# A two-helix minibinder for ribosomal protein bS18 acetyltransferase

The target was [ribosomal protein bS18]-alanine N-acetyltransferase from Actinomycetota, an enzyme that acetylates the amino terminus of a ribosomal protein.

Target sequence: MVSIVSNCDLNQAKNLSELEKKIFNTSWDPSWIREKINNQNAIYWIKKENDEIIGYLAIQFTGVDIEILGLGVLPNYRRKGYASDMMVTMMDYLKQYNYNKIFLEVRDSNNVAKALYSKFNFNRSGTRLNYYKDENAALYETSINND

Starting 68-residue binder: SEEERAKLEKELAEASPENRELVREFQEVKYQADDPSSKETKEKGDALLKQIDEVNKKVRELKEKLAQ

The site spanned a loop and helix bearing the target's Trp28 and Trp32, a strand and turn from Gln60 to Glu67, and a region containing Arg128 and Tyr131. The binder's first helix ran from target Val64 to Tyr131, while its second passed Trp32 and Asn41.

All structures and outcomes were computed, and none was confirmed by experiment. Each trial altered the best design so far, called the template.

## Trial 1: E21S/A33W

E21S/A33W likely disfavored complex formation. In the binder's first helix, Glu21 had formed a salt bridge with target Arg128, and Ala33, in the following loop, had grazed target Lys133. Neither replacement found a steady partner, so the variant apparently gave up a charge pair without putting its large new ring to use. The starting design remained the template.

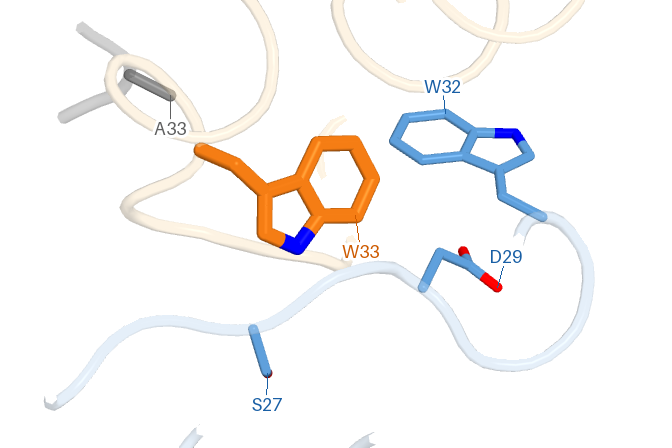
A33W near target Ser27, Asp29 and Trp32, with the old side chain gray, the new one orange and target residues blue. In every panel, a dashed line is a polar contact in that particular model; a bond that most other predictions lack is treated as absent in the text.

## Trial 2: R20L/R24L

For R20L/R24L, predicted binding showed a loss relative to the template. In the first helix, Arg20 had paired with target Asp65 and lain against Thr62 and Phe103, whereas leucine reached only Phe103. Leu24 replaced salt bridges to target Glu67 and Glu105 with packing against Glu105 and Arg128. The combined loss of packing and charge pairs may have been responsible, and both changes were dropped.

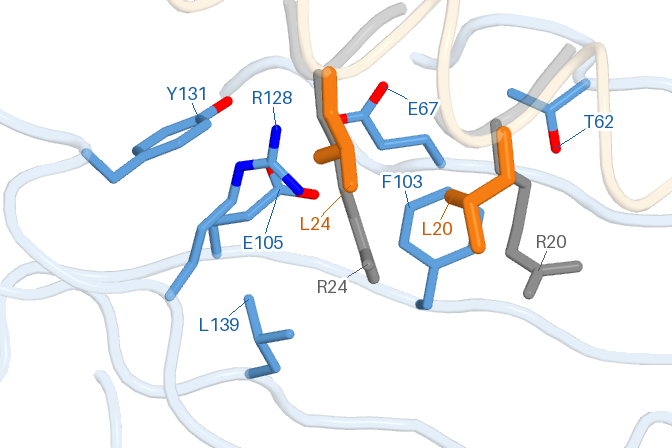
R20L and R24L with target Thr62, Glu67, Phe103, Glu105 and Arg128.

## Trial 3: N19S

The N19S variant was predicted to bind more tightly than the template. Both asparagine and serine rested on target Thr62 from the first helix. Elsewhere, binder Gln27 traded its hydrogen bond with target Tyr131 for packing, and binder Ser16 lost a bond to the Thr62 backbone. A smaller side chain may have fitted more easily, but the contacts offered no clear explanation. N19S entered the template.

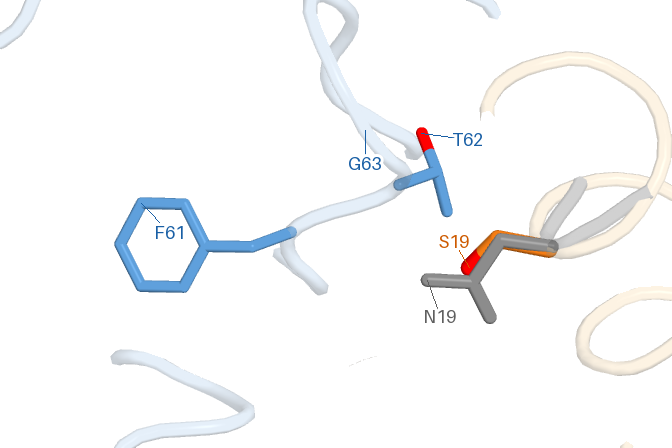
N19S beside target Phe61, Thr62 and Gly63.

## Trial 4: R24M

For modelled binding, R24M was neutral. Methionine gave up the salt bridges to target Glu67 and Glu105 and lay against Glu105, Arg128 and Tyr131. Arginine had also placed its positive charge near Arg128, so new packing and relief of repulsion plausibly offset the lost attraction. The template kept Arg24.

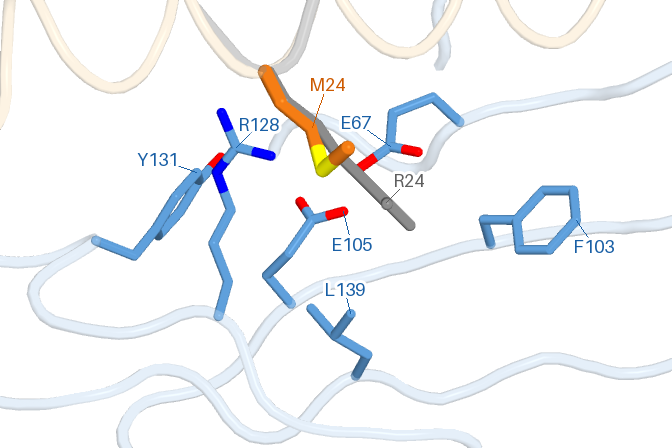
R24M among target Glu67, Glu105, Arg128 and Tyr131.

## Trial 5: S16N/K30F/N56Y

S16N/K30F/N56Y was predicted to disfavor complex formation strongly. In the first helix, Ser16 had hydrogen-bonded to the target's Val64 backbone, and Lys30 had paired with target Glu20 while lying along Thr26, Ser27 and Trp28. Asn56, in the second helix, had bonded to target Asn41. The variant could not be placed reliably on the target, leaving the cause unresolved, and it was discarded.

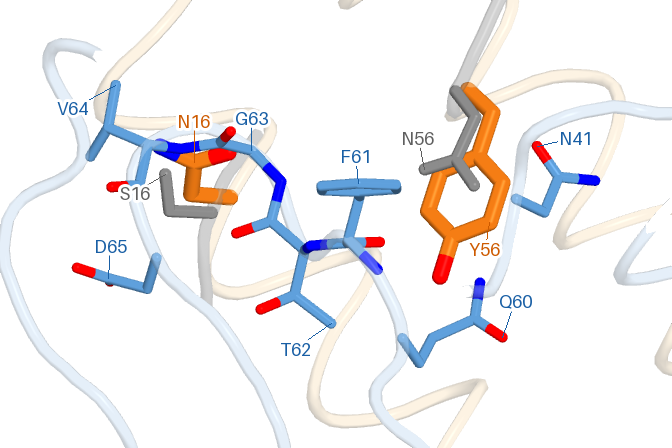
S16N and N56Y, laid onto the earlier design's pose, near target Asn41, Phe61 and Val64.

## Trial 6: Q27N/D53T/K63M

With Q27N/D53T/K63M, computed binding showed a gain over the template. Binder Gln27 had packed against target Trp28, Leu69 and Tyr131, whereas the shorter asparagine hydrogen-bonded to Gln60 and Glu67. In the second helix, Thr53 preserved the bond to target Asn41 and added packing on Asn39. Met63 exchanged lysine's bond to the target's Gly63 backbone for contact with Val64, Asn98 and Tyr99, a plausible setting for a flexible nonpolar chain. All three were carried forward, their individual shares unknown.

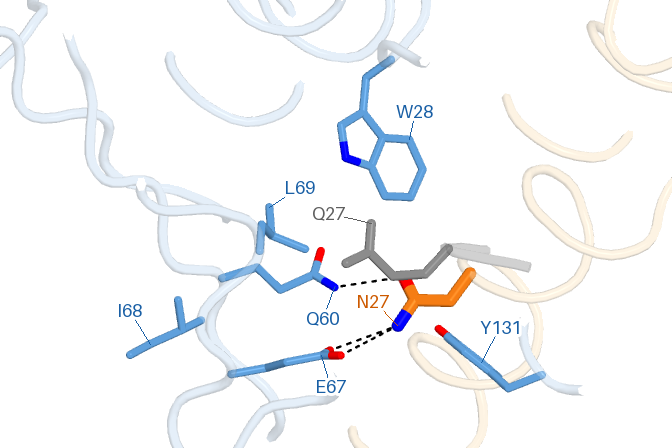
Q27N with target Trp28, Gln60, Glu67, Leu69 and Tyr131.

## Trial 7: K42R

The K42R variant likely bound on par with the template. Lys42, in the second helix, had touched target Asp29 and Trp32 and hydrogen-bonded to Ser31. Arginine kept the charge but only brushed Asp29 and Trp32, suggesting that lysine's exact contacts mattered little. The change was not adopted.

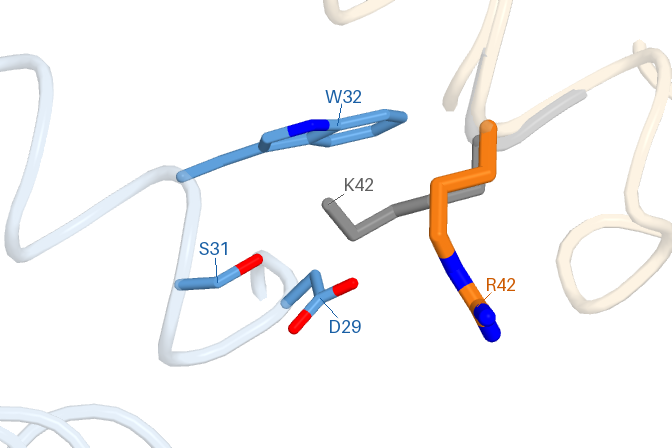
K42R near target Asp29, Ser31 and Trp32.

## Trial 8: V29Q/L49F/V59A

For predicted binding, V29Q/L49F/V59A was highly detrimental. In the second helix, Leu49 had fitted against target Trp32, Glu35 and Lys36, but phenylalanine lost Trp32. Gln29 also lost valine's faint contact with that tryptophan, while Ala59 still met target Gly63. A poor fit of the rigid ring was a reasonable suspect, although L49F was not tested alone. The template stood.

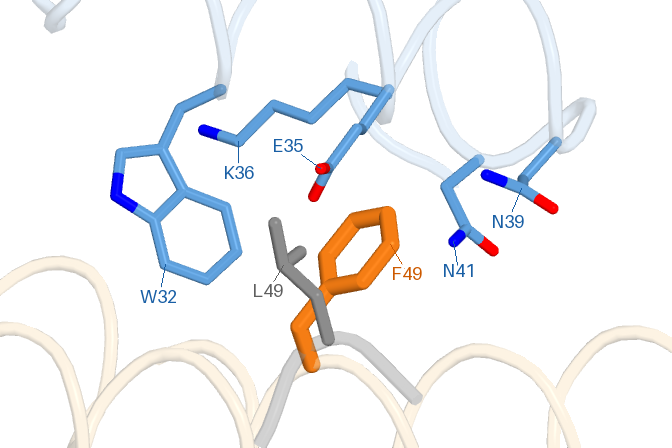
L49F against target Trp32, Glu35 and Lys36.

## Trial 9: Y31Q

Y31Q likely left complex formation unaffected. Late in the first helix, Tyr31 had packed against target Tyr131 and Tyr132, whereas glutamine bonded to the Tyr131 backbone. Binder Gln32 lost its backbone partners, but binder Lys30 gained a hydrogen bond to target Thr26 and binder Lys42 a salt bridge to Asp29. These exchanges seemed to balance, and Tyr31 stayed.

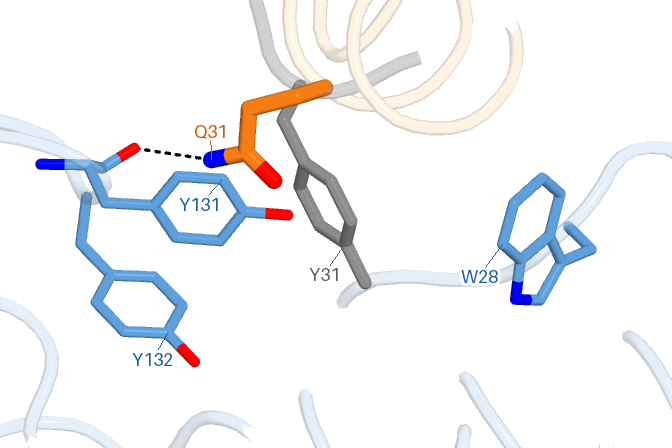
Y31Q beside target Trp28, Tyr131 and Tyr132.

## Trial 10: G45M/N56W

The predicted result for G45M/N56W was a loss of binding relative to the template. In the second helix, Met45 reached target Trp28 and Trp32, where glycine had made little contact. Trp56 spread over target Gln40, Asn41 and Phe61 and bonded to the Asn39 backbone, but forfeited asparagine's bonds to Asn41 and the Phe61 backbone. First-helix bonds to target Gly63 and Gln60 also vanished, suggesting that the bulk had shifted the binder. Neither change was kept.

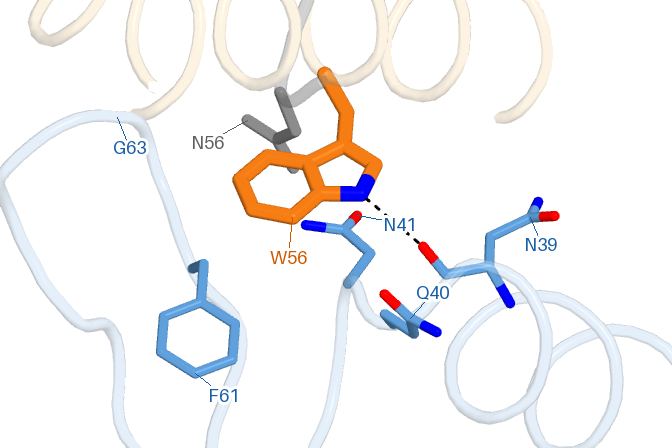
N56W with target Asn39, Gln40, Asn41 and Phe61.

## Trial 11: K30V/G45Y

The K30V/G45Y variant was expected to bind far more loosely than the template. Val30 touched target Trp28 and Trp32 in place of lysine's Ser27 and Trp28, and Tyr45 pressed against Trp32. Meanwhile, binder Phe26 lost Trp32, and binder Lys42 lost target Asp29 and Ser31. The new residues may have crowded established contacts away from the tryptophan. The template was retained.

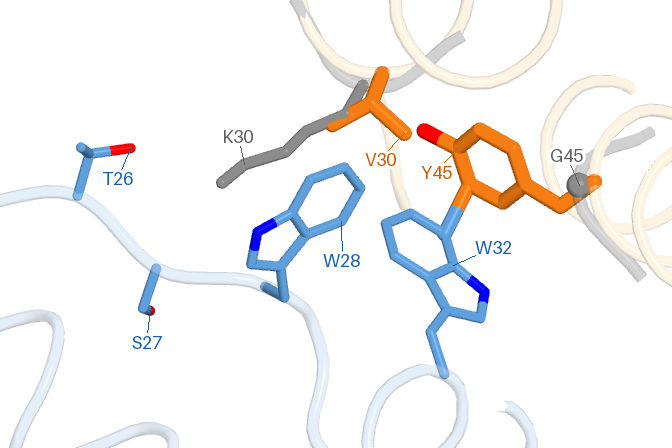
K30V and G45Y around target Ser27, Trp28 and Trp32.

## Trial 12: Q32K/T53Q/R60H

For computed binding, Q32K/T53Q/R60H was detrimental. Binder Gln32 had bonded to the backbone of target Asn130 and Tyr131, but lysine merely rested on Tyr131. Gln53 touched target Asn41 without threonine's hydrogen bond. In the second helix, His60 abandoned arginine's bond to the target's Gln40 backbone, instead meeting Phe61 and bonding to Tyr99. The new contacts apparently failed to repay the old ones, and the set was dropped.

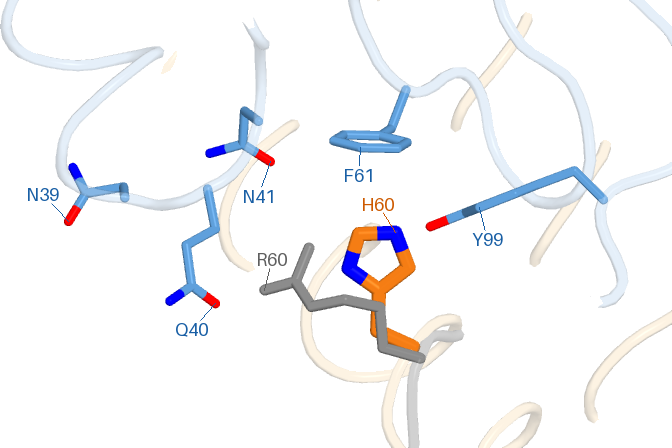
R60H near target Gln40, Phe61 and Tyr99.

## Trial 13: A67S

A67S was predicted to leave complex formation unaffected. At the far end of the second helix, alanine and serine both only skimmed target Asn98, so the added hydroxyl had little to engage. Ala67 remained.

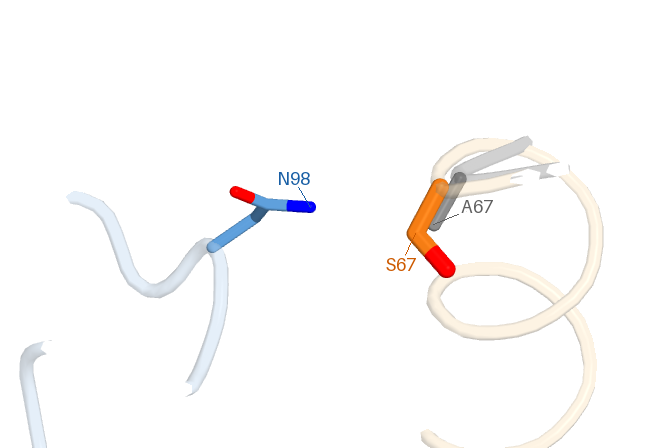
A67S near target Asn98.

## Trial 14: V23T

For V23T, modelled binding was at parity with the template. Threonine resembles valine in size and branching, and it occupied the same first-helix position against target Gln60 and Thr62. Shape seemed to matter more than polarity here. Val23 was retained.

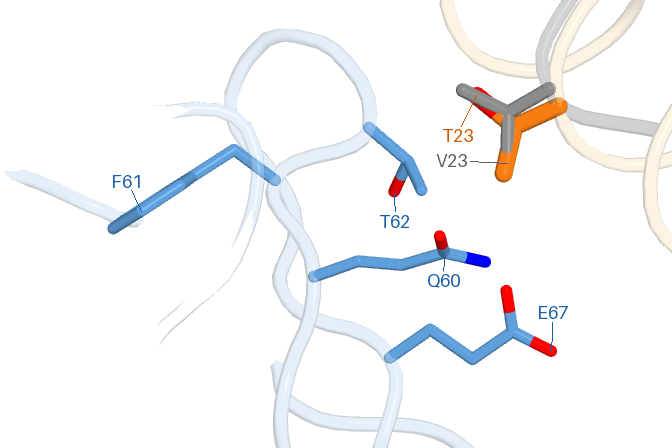
V23T against target Gln60 and Thr62.

## Trial 15: Y31D

The Y31D variant likely bound about as tightly as the template. Aspartate replaced packing on target Tyr131 and Tyr132 with a hydrogen bond to Tyr131, and the surrounding contacts rearranged as they had with glutamine. Two polar replacements thus indicated that the aromatic ring was dispensable, though the template kept it.

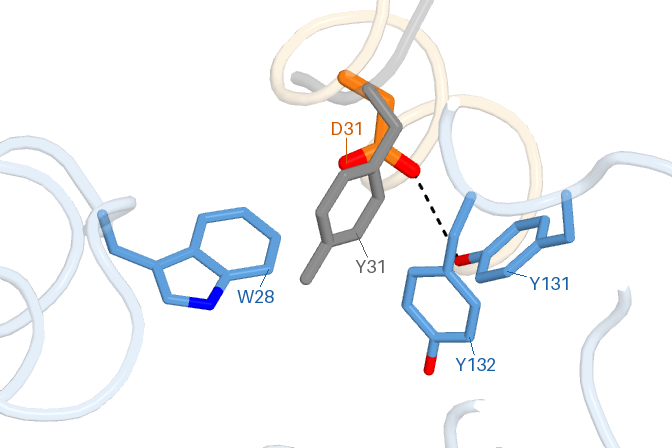
Y31D beside target Trp28, Tyr131 and Tyr132.

## Trial 16: L12I/D46A/V59Y

For predicted binding, L12I/D46A/V59Y was detrimental. In the first helix, isoleucine lost leucine's contact with target Val64. In the second, Ala46 could not replace aspartate's hydrogen bond to target Trp32. Tyr59 extended from target Gly63 to Val64 and bonded to its backbone, but this apparently did not compensate, or itself disturbed the fit. None was carried forward.

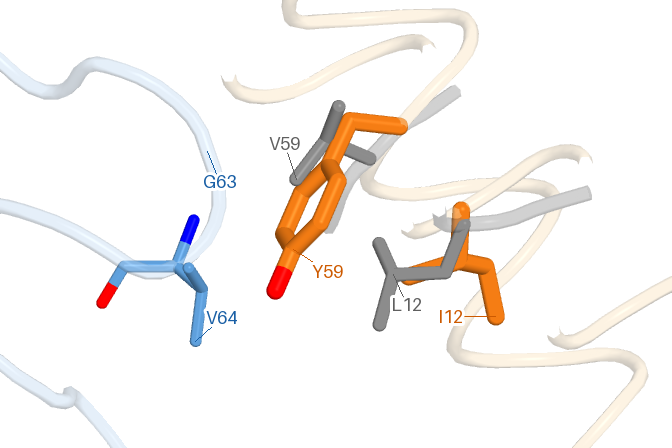
L12I and V59Y around target Gly63 and Val64.

## Trial 17: V59I

V59I likely made no difference to complex formation. Isoleucine lay against target Gly63 just as valine had, and its extra carbon found no new partner. The template kept Val59.

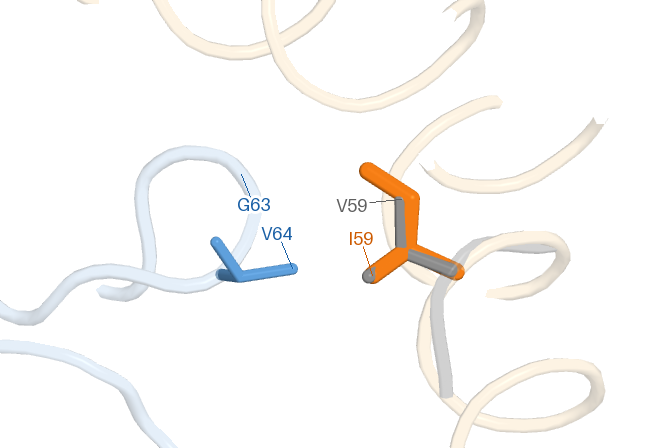
V59I near target Gly63 and Val64.

## Trial 18: R20Y/K30H

With R20Y/K30H, predicted binding showed a gain over the template. Binder Arg20 had paired with target Asp65 and touched Phe103, but sat near the like charge of Lys101. Tyrosine removed that charge, covered Thr62 and Phe103, and hydrogen-bonded to Arg128, offering reach and a polar tip that leucine had lacked. His30 kept target Trp28 while releasing Ser27. Binder Asn27 also gained a bond to target Tyr131, and binder Asp34 a salt bridge to Lys133. Both changes entered the template, with neither separately credited.

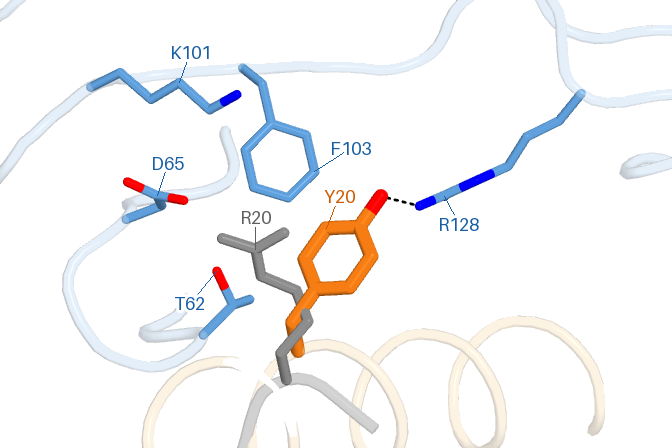
R20Y among target Thr62, Asp65, Lys101, Phe103 and Arg128.

## Trial 19: R24I/Q32G

The R24I/Q32G variant was expected to bind on par with the template. Isoleucine lay against target Arg128, as arginine had. Glycine lost glutamine's bonds to the backbone of target Asn130, Tyr131 and Tyr132, so either those bonds contributed little or removing the charge at binder position 24 offset their loss. The template was unchanged.

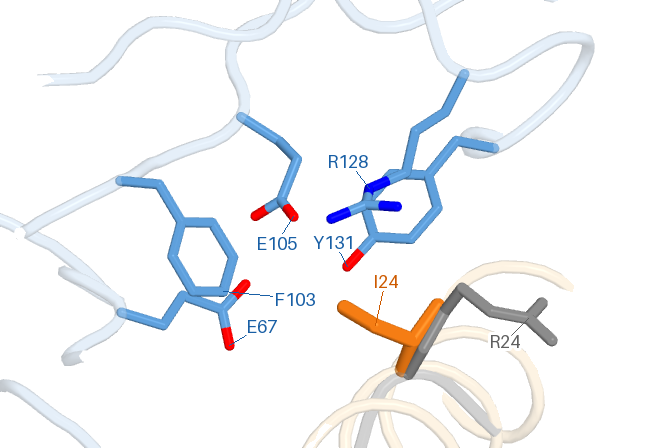
R24I with target Glu67, Glu105, Arg128 and Tyr131.

## The final design

The best design came from trial 18 and carried N19S/R20Y/Q27N/K30H/D53T/K63M. Its interface was modelled with confidence, and its predicted binding was far better than that of the starting design.

Final sequence: SEEERAKLEKELAEASPESYELVREFNEVHYQADDPSSKETKEKGDALLKQITEVNKKVRELMEKLAQ

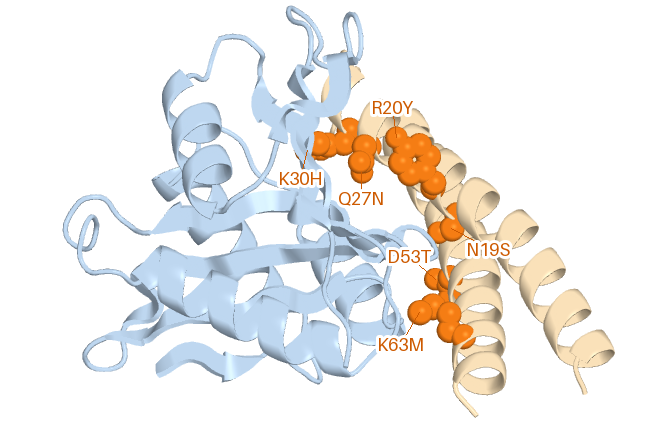
The final complex, with the target pale blue, the binder pale orange and side chains that differ from the start as orange spheres.

## What the target wants from a binder

Along the first helix, the predictions favored a small residue at binder position 19, beside target Thr62, the only gain traced to a single change. The improved combinations also supplied an aromatic with a polar tip at 20, spanning target Phe103 and Arg128, a short amide at 27 for Gln60 and Glu67, and histidine at 30 against Trp28. Along the second helix, they supplied threonine at 53 for target Asn39 and Asn41, and methionine at 63 for Asn98 and Tyr99.

The favored designs surrounded target Trp32 with binder Phe26, which was never varied, Leu49 and the hydrogen-bonding Asp46. They also kept binder Leu12 on target Val64 and binder Asn56 bonded to target Asn41. Binder positions 23 and 59 accepted similar branched residues, while 24, 31, 42 and 67 tolerated replacement without a predicted gain.

The predictions argued against added bulk at binder positions 45, 49 and 56, although each was tested only alongside other changes. Near the target's tryptophans and Asn41, they favored close-fitting side chains that preserved the existing packing and hydrogen bonds.